Interviewer: What surface does the binder cover on this target, a MalT-like TPR region domain-containing protein from Desulfovibrionaceae?

Designer: A mostly helical face, with a hydrophobic stretch bordered by asparagines and basic residues. All structures and binding outcomes here are model predictions, not measurements.

Interviewer: The target sequence is MCAASQIGALNRQGMRACAMGDLANASFLLHQALRQAQGMGLEGFIPKLRNNLGLILALSGRTEDARLAFETALAEAEARWGGETRLHASIRDNIIAVSAAPGPQ

The starting minibinder, our first baseline, is DDDDLDEVFDELVGFIKSTVDDKERSRFILPLIIEKQIIKQLKEDDDDDEDSEEFIESLIETFKKKHEKLKEEIKRR

Here is the predicted structure of the unmutated complex.
Amino acid sequence: MCAASQIGALNRQGMRACAMGDLANASFLLHQALRQAQGMGLEGFIPKLRNNLGLILALSGRTEDARLAFETALAEAEARWGGETRLHASIRDNIIAVSAAPGPQ
Amino acid sequence: DDDDLDEVFDELVGFIKSTVDDKERSRFILPLIIEKQIIKQLKEDDDDDEDSEEFIESLIETFKKKHEKLKEEIKRR
């Protein structure tokens, strides 16, 4: 059985739930995916999963938690693949977006 | 497809910046940024499946419709 396939499926299901507005289920699925990636040492998944958790947090109105998640993901992506990947660019854009938002929304 | 979503996004952000007070802009722009990023990710992750393509197309259409309504509401102010 392929653990990477399970993590990918949890992420896809979580982001579909997020797109449909089910933020509680999205958060649950993304945390499961992250826990599995960490527990199995599949660290290549972690920056994307943490970024996606940040997106869910931002839509939930938890802007400071979202920013922390994005900043952690950026550091992890940079350490692993450097600063010239599409994922790194996307995370940077997310940090800019949540940093431009006023306080609590 | 990607270009279409980006064009709608850029037009709407430009409209918001020109018509909505600085203090309120982030309320409209932040969800747009996040929604666009989610749709783009799903396209990258799900592209090999016809059901996924139909789902993603419906999200893009919903995004366009929601933001046409938003532009109309802002113009009425």

Each mutant is made from the baseline, the best design so far, and compared with it. The first has I34N and D46S. Binder I34, in helix 2, rests on target L55, A58 and L59, while loop residue D46 forms salt bridges with target R12 and R16.

Designer: Predicted binding is greatly reduced, and no reliable pose emerges. Putting a polar amide against hydrophobic residues and removing a charge partner could both contribute.

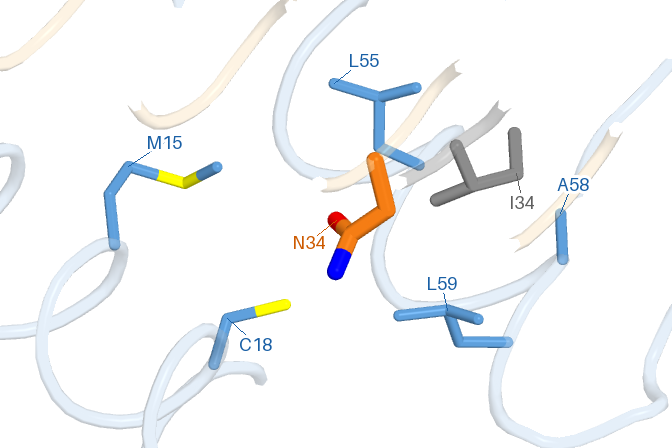
I34N near target L55, A58 and L59, with the old side chain gray, the new one orange and target residues blue. In every panel, a dashed line is a polar contact in that particular model; the description keeps to bonds found in a majority of the models.

Interviewer: What about I38V with D46E? I38, in helix 2, lies against target M15 and A19, and D46 pairs with the target's arginines.

Designer: This ranks better and becomes the baseline. V38 keeps those neighbors and adds target C18 and L55, while E46 bridges to R16 alone. The smaller valine may seat more snugly, though the glutamate could share the credit.

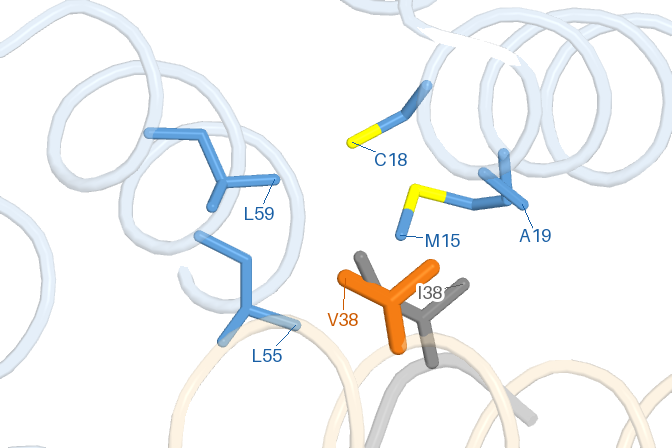
I38V among target M15, C18, A19 and L55.

Interviewer: And L30K with E46R? L30, in helix 2, covers target A97 and V98, and E46 pairs with target R16.

Designer: The pair is predicted to weaken binding. K30 only grazes the target, and R46 finds no lasting partner. Positive charge probably suits neither a nonpolar patch nor an arginine's neighborhood.

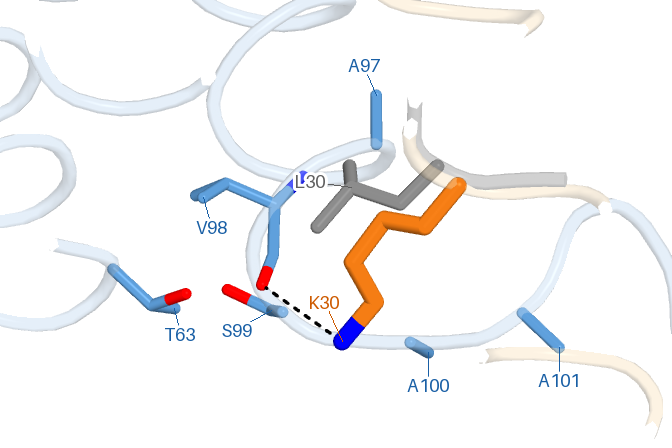
L30K beside target A97, V98 and A100.

Interviewer: Next are L30I and L42A. L30 sits on target A97 and V98, and L42, further along helix 2, on target M15 and R16.

Designer: Predicted binding is essentially unchanged, so the baseline stays. I30 shifts to target A100 and A101, and A42 hardly reaches M15. Binder Q41 now leans on M15, perhaps compensating.

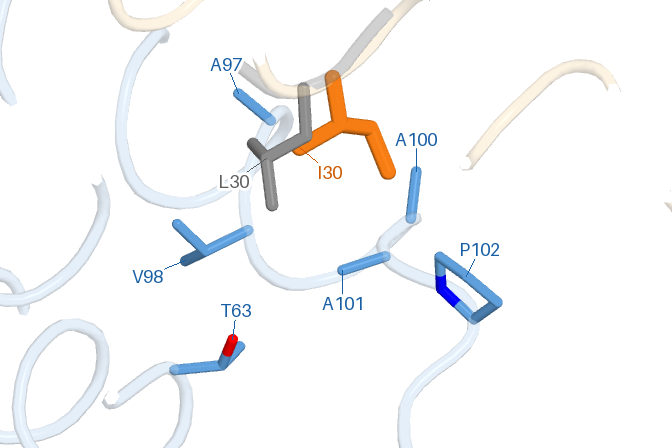
L30I near target A97, V98, A100 and A101.

Interviewer: How do Q41M and D45S fare? Both are in helix 2. Q41 brushes target K48, N51, N52 and S90, while D45 hydrogen-bonds to target N11 and forms a salt bridge with K48.

Designer: They come out behind in the prediction. M41 settles against K48 and N52, but S45 merely skims target R12. The added packing seems not to repay the lost polar bonds.

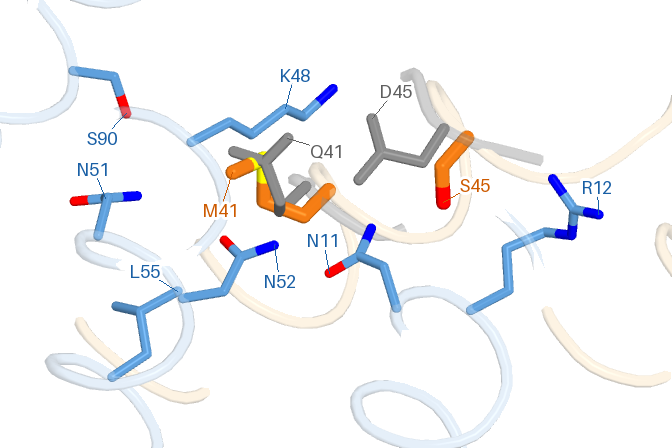
Q41M and D45S near target N11, R12, K48 and N52.

Interviewer: Suppose D45S, at that N11 and K48 contact, comes with Q37N? Q37, in helix 2, hydrogen-bonds to target N94.

Designer: That ranks worse. N37 keeps the hydrogen bond, while S45 again loses both partners. The missing carboxylate is a likely cause, though the shorter amide may matter too.

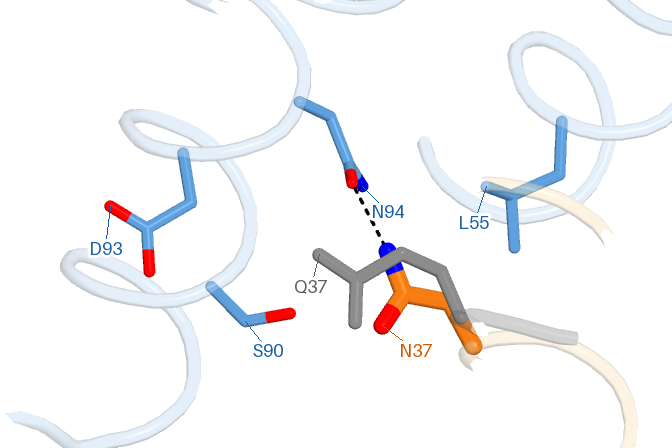
Q37N beside target N94.

Interviewer: And Q37N, at the N94 contact, with E35D? E35, also in helix 2, only just reaches target L59.

Designer: Predicted binding is reduced. Both keep their contacts, which therefore explain little, although binder D45 loses its packing on target K48. Asparagine and aspartate favor helices less than the residues they replace, which may contribute.

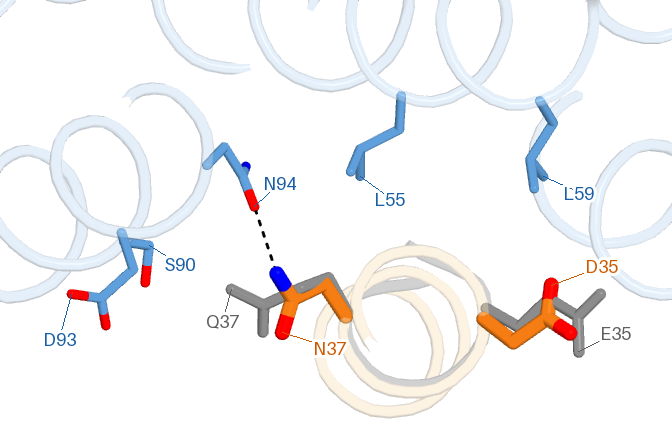
Q37N and E35D near target N94 and L59.

Interviewer: Now K23R and D51E. K23, in helix 2, grazes target P102, and D51, in helix 3, has no stable contact.

Designer: Predicted binding is improved, and both substitutions join the baseline. R23 has no steady partner, but E51 forms a salt bridge with target R16. Glutamate's extra methylene plausibly supplies the reach, though its effect isn't isolated.

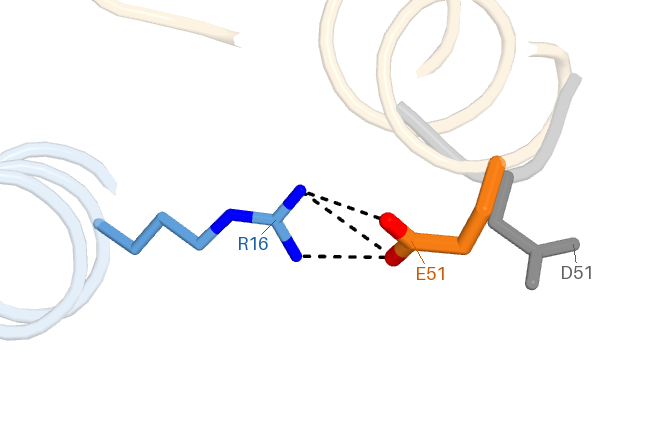
D51E beside target R16.

Interviewer: What of D45L with F55E? D45 holds target N11 and K48, and F55, in helix 3, lies over target R16 and M20.

Designer: The mutant ranks worse. L45 packs against target N11, R12 and M15 but cannot bridge to K48. E55 pairs with R16 and leaves M20, while binder E51 loses its bridge and Q37 its hydrogen bond. The acids may be competing for R16.

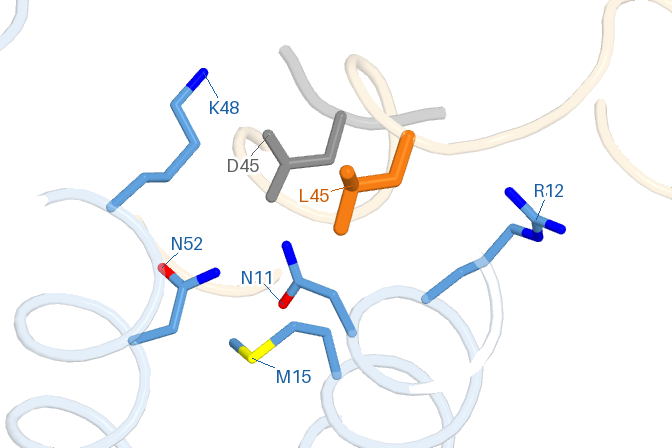
D45L among target N11, R12, M15 and K48.

Interviewer: Then D45E and E51I, where D45 engages target N11 and K48, and E51 pairs with target R16?

Designer: These are predicted to weaken binding. E45 retains the K48 bridge but misses N11. I51 scarcely meets the target, and binder E46 also loses its R16 bridge. Poorer charge pairing is a likely reason.

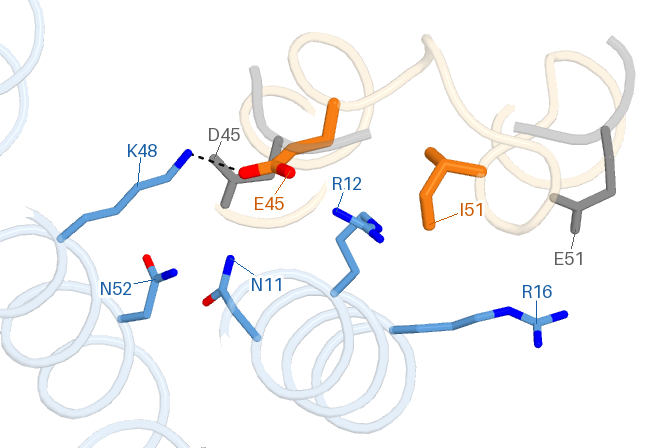
D45E and E51I near target N11, R12, R16 and K48.

Interviewer: How about L30V with L42F? L30 covers target A97 and V98, and L42 covers target M15 and R16.

Designer: It comes out far behind in the prediction. V30 packs only against target A101. F42 keeps leucine's neighbors, but binder E46 and E51 both lose their R16 bridges. The ring may crowd that arginine, and valine may be too short.

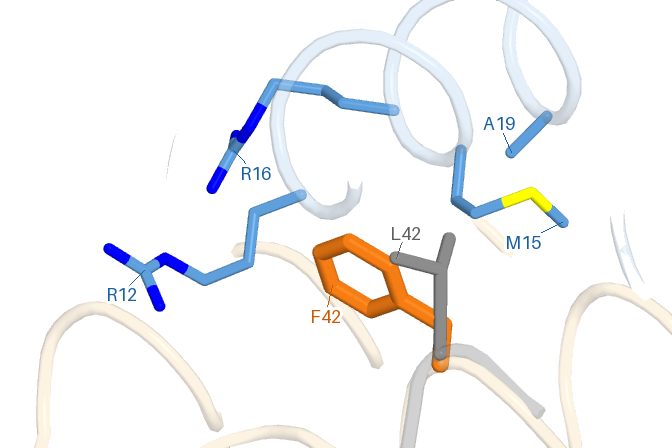
L42F beside target M15 and R16.

Interviewer: Next, I34F and S52A. I34 sits on target L55, A58 and L59, and S52, in helix 3, brushes target R16.

Designer: The ranking is about level, and the baseline stands. F34 extends to target F70, A97 and V98, while A52 remains peripheral. Binder L30 loses V98, so the ring may partly be taking over existing packing.

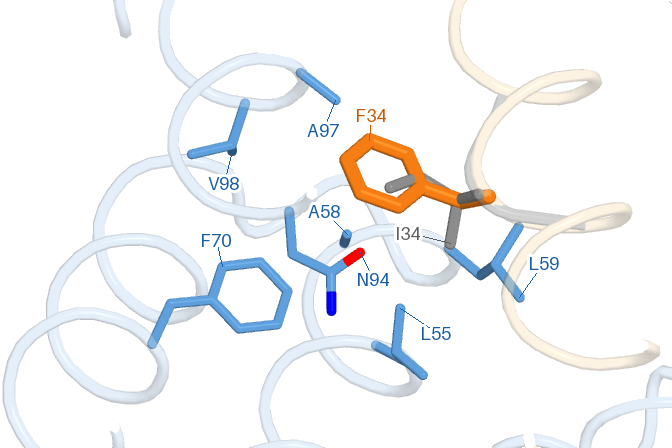
I34F among target L55, A58, L59, F70, A97 and V98.

Interviewer: And I34V, on that same hydrophobic patch, with E51L, at the salt bridge to target R16?

Designer: Predicted binding is sharply reduced. V34 keeps target A58 and L59 but loses L55, and L51 makes no lasting contact. An underfilled patch and a lost charge pair probably both count.

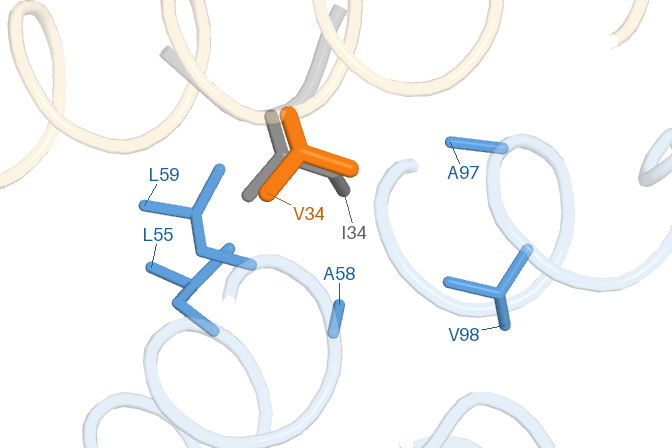
I34V near target L55, A58 and L59.

Interviewer: What happens with E35K and E46F? E35 skims target L59, and E46 pairs with target R16.

Designer: They rank worse. K35 stays marginal. F46 lies against target R12 and R16, but binder L42 and E51 lose their hold on R16. A ring seems a poor replacement for an acid here.

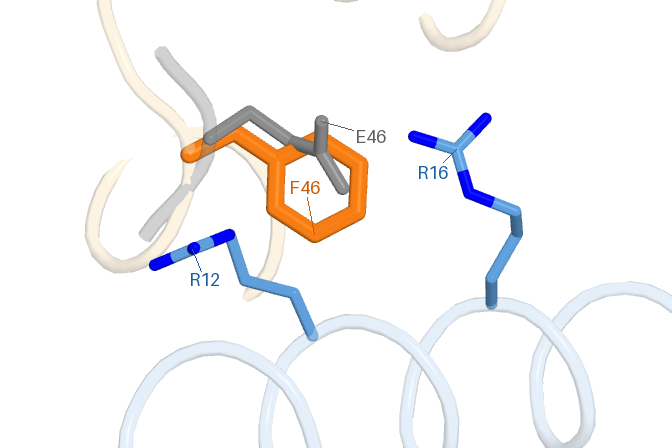
E46F beside target R12 and R16.

Interviewer: Consider S26T with F55E. S26, in helix 2, touches target P102, and F55 covers target R16 and M20.

Designer: This comes out behind in the prediction. T26 keeps P102 and hydrogen-bonds to the backbone of target A100. E55 again trades M20 for an R16 bridge, while binder E46 loses its bridge and Q37 its hydrogen bond. That recurring pattern suggests the glutamate is disruptive.

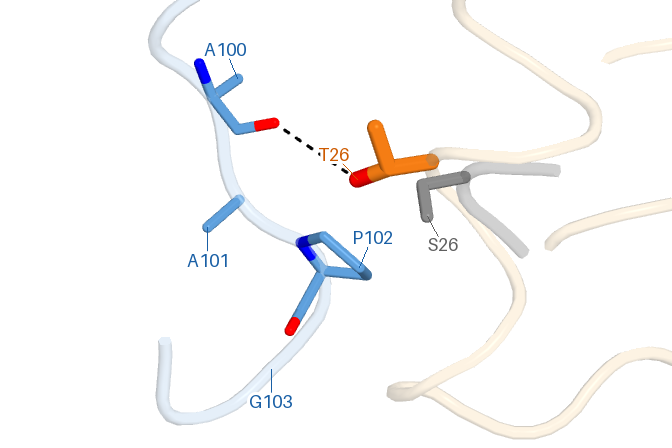
S26T near target A100 and P102.

Interviewer: And D1N with P31K? D1, at the binder's tip, has no steady contact, and P31, in helix 2, barely reaches target L59.

Designer: Predicted binding is greatly improved, making this the baseline. N1 stays clear, while K31 packs against target L59. In binder helix 1, F9 gains target D93 and I96, and V13 gains I96. Removing a proline may relax helix 2 and let helix 1 approach, though the substitutions aren't tested separately.

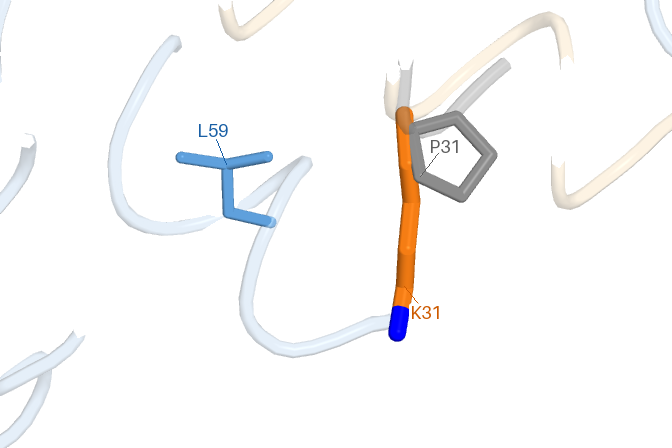
P31K beside target L59.

Interviewer: Which design is best overall?

Designer: That one, carrying D1N, K23R, P31K, I38V, D46E and D51E. It ranks far better than the start, with a confidently predicted interface.

Its sequence is NDDDLDEVFDELVGFIKSTVDDRERSRFILKLIIEKQVIKQLKEDEDDDEESEEFIESLIETFKKKHEKLKEEIKRR

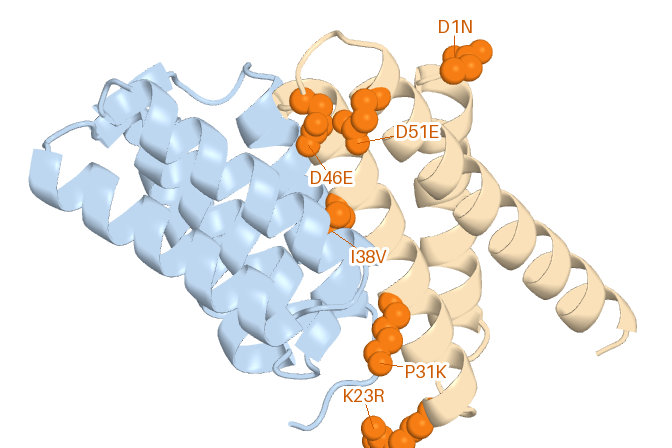
The final complex, with the target pale blue, the binder pale orange and side chains that differ from the start as orange spheres.

Interviewer: So what does this target want from a binder?

Designer: The predictions favor a hydrophobic stripe along helix 2: L30 over target A97 and V98, isoleucine or phenylalanine at 34 over target L55, A58 and L59, a compact V38 by target A19, and L42 on target M15. They also favor lysine over proline at binder position 31, with F9 and V13 covering target I96.

Around that stripe, they favor Q37 for target N94, D45 for target N11 and K48, and E46 and E51 for target R16, with F55 lying across R16 and M20.

Although the substitutions come in pairs, the lower-ranked mutants suggest avoiding small or polar residues at binder position 34, lysine or valine at 30, asparagine at 37, a ring at 42, another acid at 55, and loss of the negative charges at 45, 46 and 51.